Interviewer: One aspartate stands out on this target, a barstar (barnase inhibitor) domain-containing protein, because a loop of our nanobody gathers around it.

The target is: MRGWPVLSRGMFERGPLTAYEEMLRAVTPHRVDGTAVTTSAEAMTAIAEALSFPERFGHNLDALYDCLTDLSWLPPGEHVLVWSEPSVLSGADRPAYDAIRTVLSDAVSDGTPQEAFLSVLLLTD

The starting nanobody is: QVQLQESGGGLVQAGGSLRLSCAASGSSISRYALGWYRQAPGKEREFVAGILRFGNTYYADSVKGRFTISRDNAKNTVYLQMNSLKPEDTAVYYCAVSLNLRIAFTYDREEAYNYWGQGTQVTVSS

Structure prediction before any mutation:
């Protein structure tokens, strides 16, 4: 499978960058450089910066979910969060990684494709 | 479609403790925010505590440090542990659930909550 679904909902994918290069040219990518991300707080800050979260963002998992399912400050359409080196966080703080991954997965599943909506790509390298 | 039933209220001396329970039925509450509100005679109903879908908790300043909200999704139940009770805590306590999945910025507003319990009386004597 090389393409992104067009009309149903966002995708949560995991794989090497080379498998997704063509798709990423067709969408709006938002990058998290995970090499310096070792804590829950750092991960939430990186995600917030990548997706231009509003200043009201409270830096907790529930606020993260709210923003990820809103995205009204972004243009309509698919917004792909591309997280490189997620193993840095999972190695440094597995519970934080698992919790954030769950919020991301739920936000992708709960998104509304008629507006701005989230897809997630976790790079395996 | 969600029914809420509070229990655990009663009469307690100042400095004492009570644990309120709120059993939900009709639907699982695991995806929803839950709150406790209270209303003393002659006063408006006020926010006491909330617990959101991913575990973040909030407390009114007047109860912070003394009250703890928690939930047990397997029992479809939310709790309010109330310690160091004061006469000012005397009120009818209400459990409420919000079906709004995005509630992190409105958790303390009554209009965000869709279903309410009937309330349980807590009376704290001096």
């Amino acid at each position: 499978m090389r393409g992104w679904p067009v009309l149903s909902r966002g995708m949560f994918e995991r794989g090497p960058l080379t498998a997704y290069e063509e798709m990423l040219r067709a969408v709006t990518p938002h990058r998290v450089d995970g090499t310096a991300v070792t804590t829950s707080a750092e991960a939430m800050t990186a995600i917030a910066e990548a997706l231009s979260f509003p200043e009201r963002f409270g830096h907790n998992l529930d606020a993260l979910y709210d923003c990820l399912t809103d995205l009204s400050w972004l243009p309509p359409g698919e917004h792909v969060l591309v997280w490189s080196e997620p193993s840095v966080l999972s190695g440094a703080d597995r519970p934080a990684y698992d919790a954030i991954r769950t919020v991301l997965s739920d936000a992708v599943s709960d998104g509304t494709p008629q507006e701005a909506f989230l897809s997630v790509l976790l790079l395996t390298d | 479609q969600v029914q809420l039933q509070e229990s655990g209220g009663g009469l307690v001396q100042a400095g004492g403790s009570l644990r309120l329970s709120c059993a939900a039925s009709g639907s699982s509450i695991s995806r929803y925010a839950l709150g406790w509100y209270r209303q003393a005679p002659g006063k408006e109903r006020e926010f006491v505590a909330g617990i959101l879908r991913f575990g973040n908790t909030y407390y009114a300043d007047s109860v912070k440090g003394r009250f703890t909200i928690s939930r047990d999704n397997a029992k479809n139940t939310v709790y309010l542990q109330m310690n160091s009770l004061k006469p000012e805590d005397t009120a009818v306590y209400y459990c409420a659930v919000s079906l709004n999945l995005r509630i992190a910025f409105t958790y303390d507003r009554e209009e965000a909550y869709n279903y309410w319990g009937q309330g349980t009386q807590v009376t704290v004597s001096s």

How do they meet?

Designer: That is target Asp62, numbering each chain sequentially rather than by an antibody scheme. The backbone of binder residues 53 to 56, in CDR2, hydrogen-bonds to it, while CDR3 meets target Asp66 and Asp70. Every structure and effect on binding here is a computer prediction, with nothing measured.

Interviewer: How do the binder mutations p.Leu52Gly, p.Asn56Tyr, p.Tyr58Lys and p.Leu101Arg change affinity?

Designer: They are predicted to raise it, so this mutant becomes the baseline. In CDR3, Leu101 only grazes the target, whereas Arg101 lies against target Tyr65 and hydrogen-bonds to the backbone of target Asp110. That may help, though no mutation is isolated. Tyr56 keeps the asparagine's contacts, and positions 52 and 58 touch less.

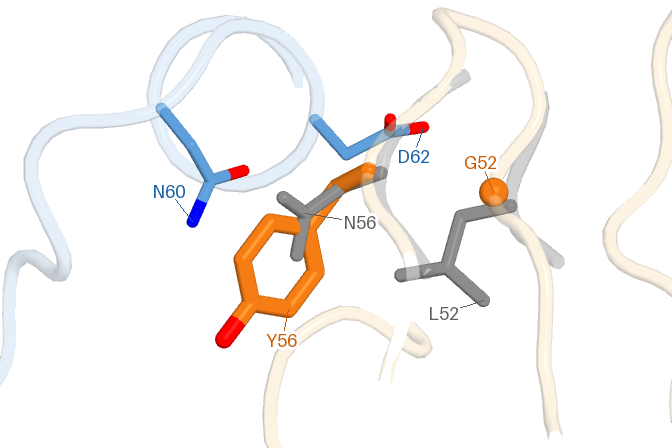
Mutations p.Asn56Tyr and p.Leu52Gly by target Asn60 and Asp62, with old side chains gray, new ones orange and target residues blue. Only one of the repeated predictions is pictured each time, with dashes for its possible hydrogen bonds; the text counts only contacts that most of the models share.

Interviewer: Is binding better after p.Arg31Pro, p.Arg53Tyr, p.Phe54Ile and p.Gly55Ala?

Designer: No, it is predicted to be far worse, with no reliable placement. In the baseline, Arg31 in CDR1 forms a salt bridge with target Asp110, and Arg53 with target Asp106 and Asp110. Removing both charges plausibly suits this acidic patch poorly.

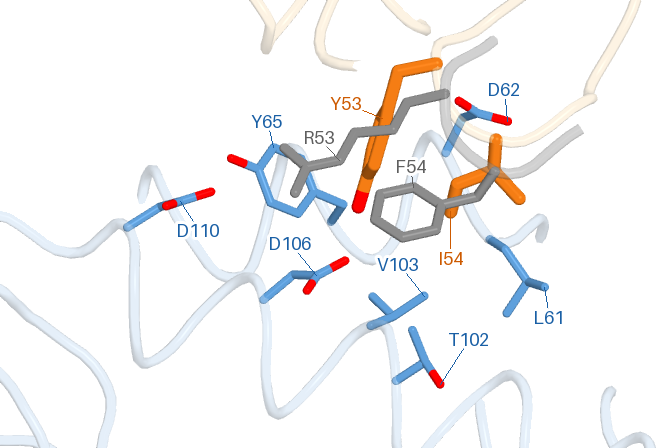
Mutations p.Phe54Ile and p.Arg53Tyr by target Tyr65, Asp106 and Asp110.

Interviewer: Does the mutant with p.Phe54Leu and p.Phe105Ile bind less well than the baseline?

Designer: Yes, far less well in the prediction, and its position is uncertain. Phe54 normally nestles among target Leu61, Asp62, Tyr65, Val103 and Asp106, while Phe105 in CDR3 rests on target Arg56. Smaller aliphatic groups may not replace those flat rings.

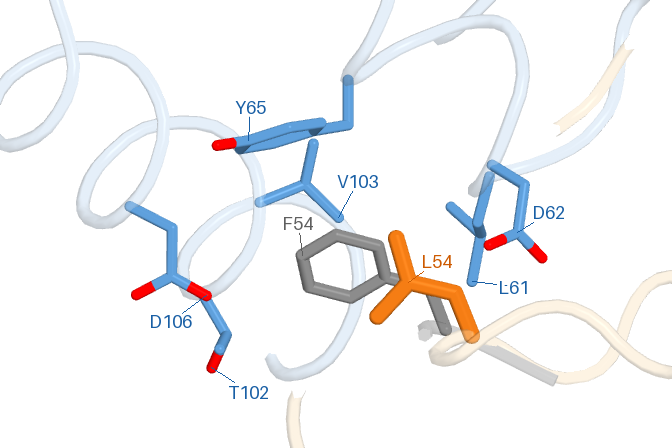
Mutation p.Phe54Leu by target Leu61, Tyr65 and Val103.

Interviewer: Will p.Arg53Asn, p.Phe54Leu, p.Arg101Ile and p.Ala104Glu let the binder engage more strongly?

Designer: No, it is expected to engage far less strongly, and no dependable complex emerges. Three side chains that touch target Tyr65 change together. The glutamate also replaces an alanine beside target Asp66, where like charges could repel.

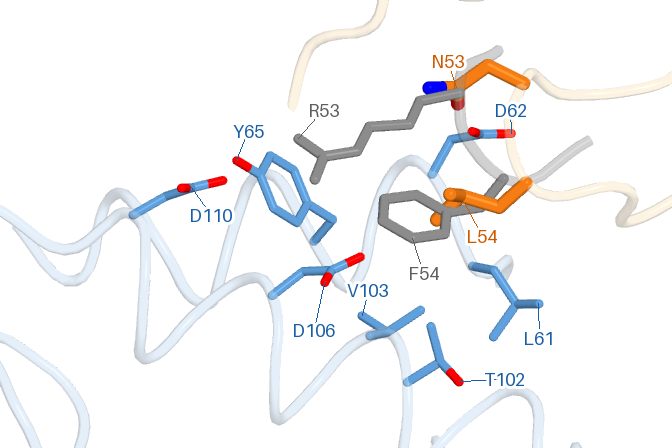
Mutations p.Phe54Leu and p.Arg53Asn by target Asp62, Tyr65 and Asp106.

Interviewer: What do p.Arg53Lys, p.Phe54Trp, p.Arg102Ser and p.Ala104Val do to affinity?

Designer: Predicted affinity drops sharply. Trp54 keeps the ring's contacts, and Lys53 still pairs with target Asp106, but it loses target Tyr65 and Asp110. Ser102 gives up target Thr69 and Asp70, and the binder's backbone at 103 and 104 stops bonding to target Asp66. Any of these losses could contribute.

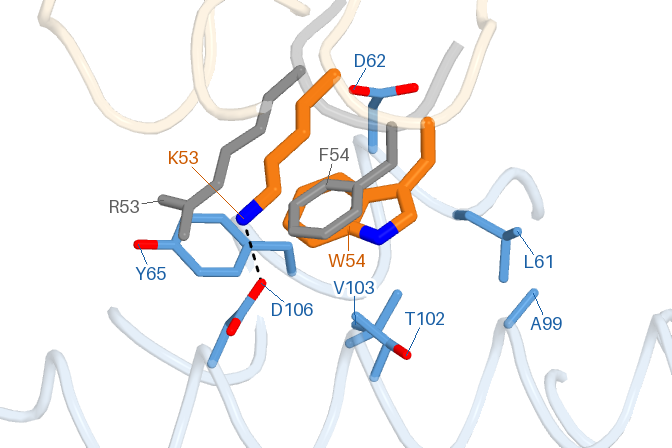
Mutations p.Phe54Trp and p.Arg53Lys by target Tyr65, Val103 and Asp106.

Interviewer: Is binding better after p.Gly52Leu and p.Ala104Gly, or not?

Designer: It is computed to be worse. Leu52 regains contact with target Asp62, but Gly104 leaves target Ala63, and both CDR3 backbone bonds to target Asp66 vanish. Alanine's methyl may help seat a loop that glycine leaves too flexible.

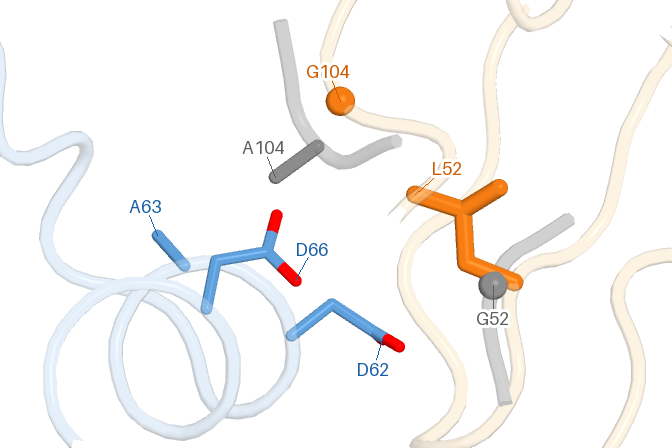
Mutations p.Ala104Gly and p.Gly52Leu by target Asp62, Ala63 and Asp66.

Interviewer: Does the mutant with p.Arg53Tyr and p.Tyr107Asn bind less well?

Designer: Yes, far less well, as modelled. Tyr53 still leans on target Tyr65 and hydrogen-bonds to target Asp106, but a neutral ring cannot make arginine's salt bridges. Tyr107 in CDR3 only brushes target Asp62, so the lost charge seems the likelier cause.

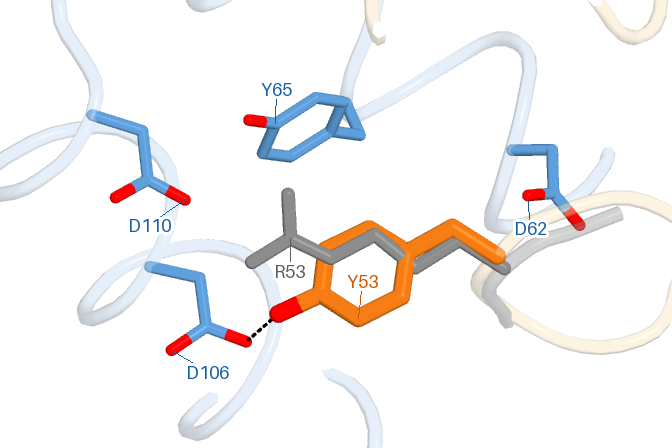
Mutation p.Arg53Tyr by target Tyr65, Asp106 and Asp110.

Interviewer: Will p.Ile103Val and p.Tyr107Ile make it engage more strongly?

Designer: Yes, more strongly by prediction, and both join the baseline. The binder's Val103 keeps the backbone bond to target Asp66, Ile107 makes no lasting contact, and binder Arg102 gains a hydrogen bond to target Thr69. These small shifts don't clearly explain the gain.

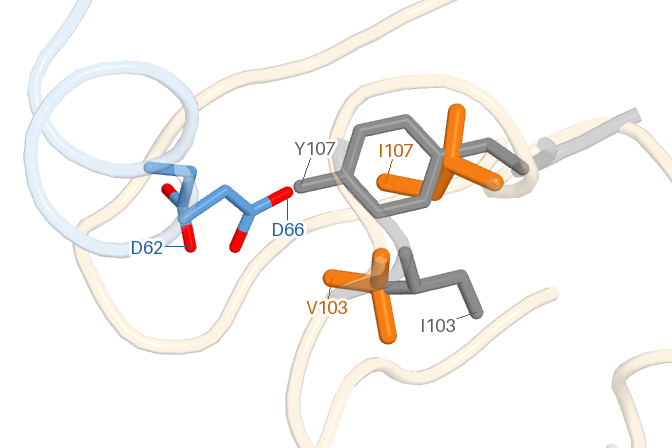
Mutations p.Ile103Val and p.Tyr107Ile by target Asp62 and Asp66.

Interviewer: How does affinity respond to p.Phe54Ile, p.Gly55Arg, p.Tyr56Lys and p.Arg101Lys?

Designer: It is predicted to fall steeply, leaving no trustworthy arrangement. Three of the residues whose backbone holds target Asp62 change at once. Extra positive charge apparently cannot compensate, even against an acidic surface.

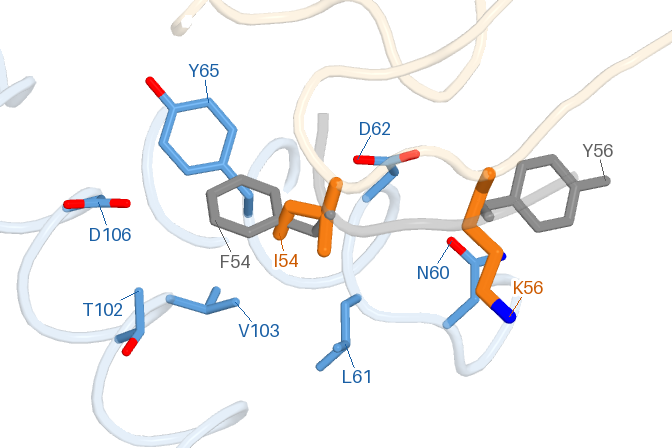
Mutations p.Phe54Ile and p.Tyr56Lys by target Asn60, Asp62 and Tyr65.

Interviewer: Is binding better with p.Arg53Met and p.Phe54Asn?

Designer: No, modelled binding is far worse. Met53 touches target Tyr65 but forms no salt bridges. Asn54 adds a hydrogen bond to target Asp62 while losing target Tyr65, Val103 and Asp106. Binder Arg101 now pairs with the charge of target Asp110, seemingly too little to offset the losses.

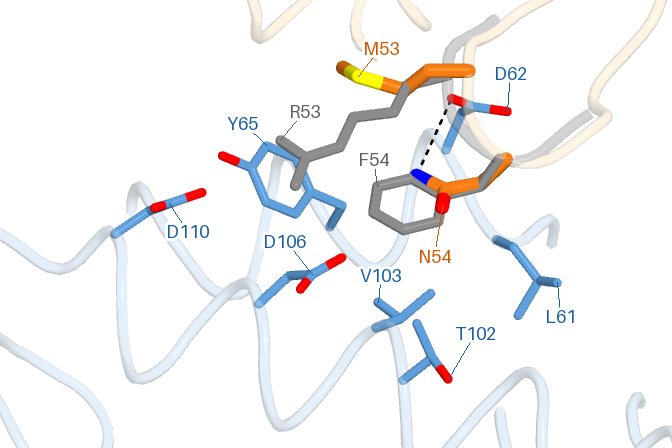
Mutations p.Phe54Asn and p.Arg53Met by target Asp62, Tyr65 and Asp106.

Interviewer: Does the mutant carrying p.Gly52Asn and p.Arg102Gly bind less well than the baseline?

Designer: Yes, the prediction is far poorer, with no settled binding position. Arg102 normally spans target Asp66, Thr69 and Asp70, which glycine has no side chain to do. Asn52 might also disturb CDR2 beside target Asp62.

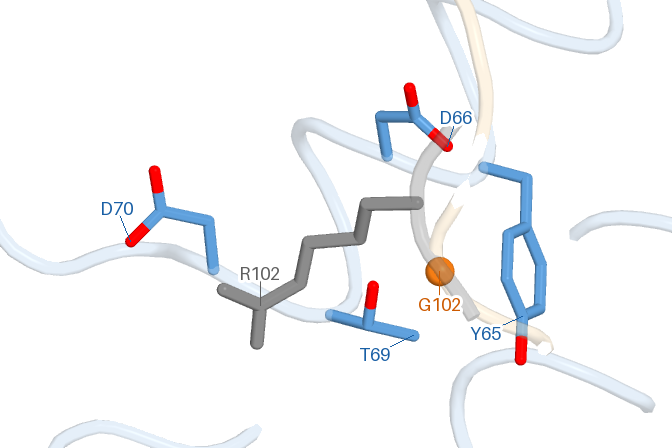
Mutation p.Arg102Gly, overlaid on the baseline's pose, by target Asp66, Thr69 and Asp70.

Interviewer: Will p.Tyr56Phe and p.Arg102Leu strengthen engagement?

Designer: No, it is expected to weaken. Phe56 preserves the contacts with target Asn60 and Asp62. Leu102 touches target Asp66 but loses target Thr69 and Asp70, and binder Arg101 comes off target Tyr65. That points toward the leucine, a nonpolar group facing a polar patch.

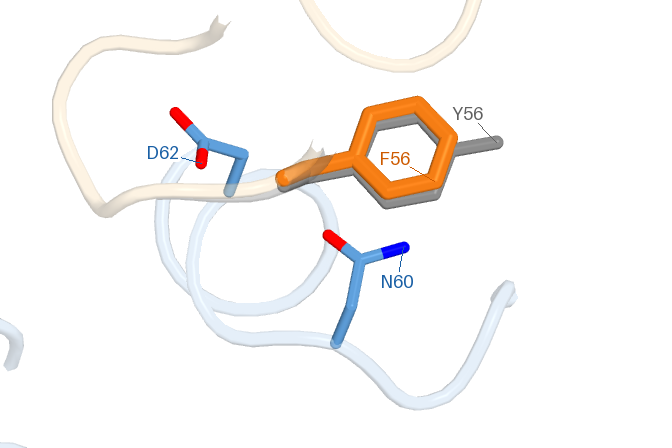
Mutation p.Tyr56Phe by target Asn60 and Asp62.

Interviewer: How do p.Gly55Glu, p.Arg101Phe, p.Arg102Ile and p.Phe105Leu change affinity?

Designer: They lower computed affinity greatly. Glu55 gains contacts with target Asn60 and Leu61, but CDR3 lets go of target Arg56, Tyr65, Thr69, Asp70 and Asp110. Removing two arginines while adding an acid probably also worsens the charge match.

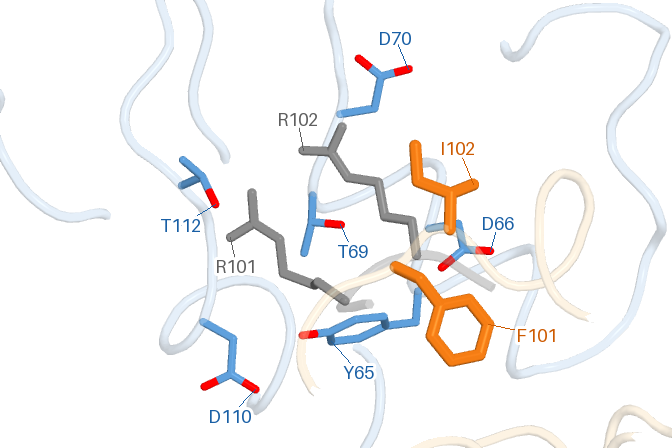
Mutations p.Arg101Phe and p.Arg102Ile by target Tyr65, Asp70 and Asp110.

Interviewer: Is binding better after p.Arg53Gln and p.Gly55Tyr?

Designer: No, it is predicted to be worse. Both positions keep their backbone bonds to target Asp62, so a large residue can fit at 55. Neutral Gln53, however, loses target Tyr65 and both salt bridges, which likely outweighs a new bridge from binder Arg101 to target Asp110.

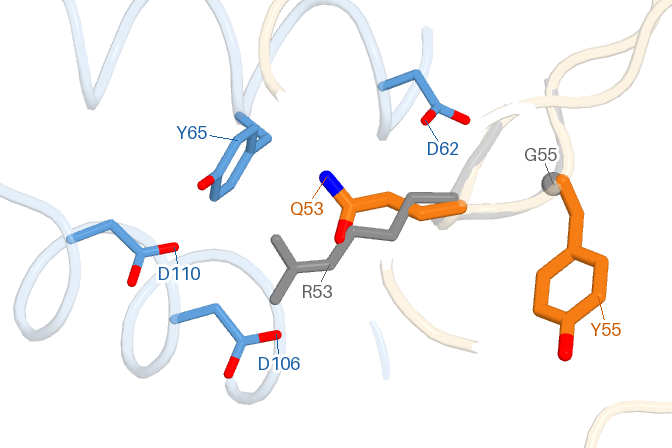
Mutations p.Arg53Gln and p.Gly55Tyr by target Asp62, Tyr65 and Asp110.

Interviewer: With p.Arg53Leu, p.Phe54His, p.Tyr56Leu and p.Ala104Lys, does it bind less well?

Designer: Yes, far less well by prediction, and the complex is too uncertain to show new contacts. Position 53 loses its charge, 54 becomes more polar, and lysine may crowd alanine's spot against target Ala63. Their shares can't be separated.

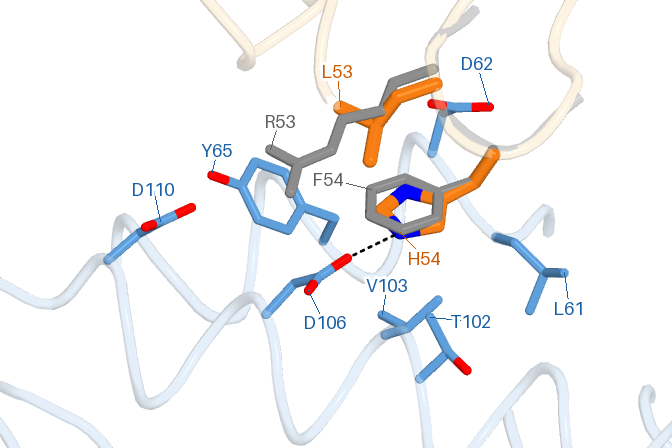
Mutations p.Phe54His and p.Arg53Leu by target Tyr65, Val103 and Asp106.

Interviewer: Will p.Gly52Asn and p.Gly55Ser let it engage more strongly?

Designer: No, modelled engagement is far weaker, without a convincing fit. In the baseline, Gly52 skims target Asp62 and Gly55 bonds to it through the backbone. Glycine may ease this turn, but bulk alone is no explanation, since Leu52 and Tyr55 both fit in other mutants.

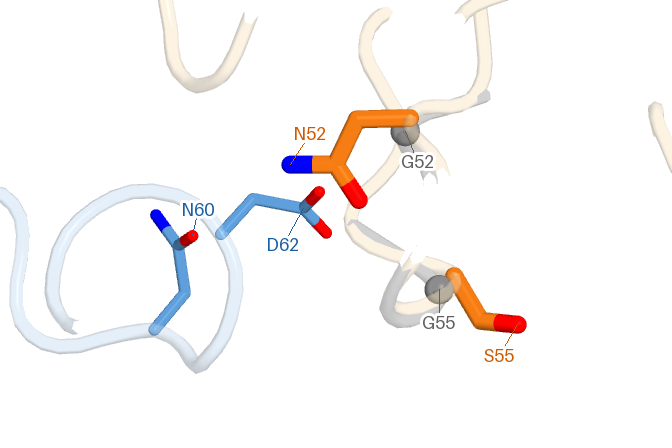
Mutations p.Gly55Ser and p.Gly52Asn, overlaid on the baseline's pose, by target Asn60 and Asp62.

Interviewer: Which design comes out best overall?

Designer: The one carrying p.Leu52Gly, p.Asn56Tyr, p.Tyr58Lys, p.Leu101Arg, p.Ile103Val and p.Tyr107Ile. It is predicted to bind far better than the start, with a confidently modelled interface.

Its sequence is: QVQLQESGGGLVQAGGSLRLSCAASGSSISRYALGWYRQAPGKEREFVAGIGRFGYTKYADSVKGRFTISRDNAKNTVYLQMNSLKPEDTAVYYCAVSLNRRVAFTIDREEAYNYWGQGTQVTVSS

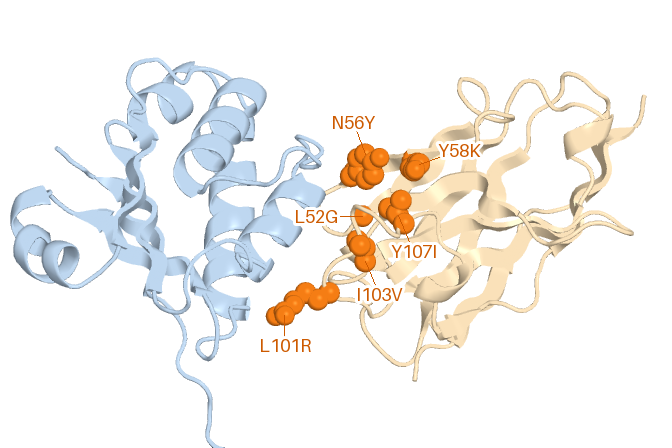
The final complex, with the target pale blue, the binder pale orange and side chains changed from the start as orange spheres.

Interviewer: So what does this target want from a binder?

Designer: The predictions favor backbone hydrogen bonds to two aspartates, from binder residues 53 to 56 to target Asp62, and from 103 and 104 to target Asp66. Around these, they favor Arg53 for target Asp106 and Asp110, Phe54 among target Leu61, Tyr65 and Val103, Arg101 against target Tyr65, and Arg102 reaching target Thr69 and Asp70. The best design also has glycines at 52 and 55, a small alanine at 104, and aromatic rings at 56 and 105.

They disfavor neutralizing those arginines, shrinking Phe54 or making it polar, and adding acids near this acidic surface. Every mutant combines mutations, so each single-position preference remains an inference.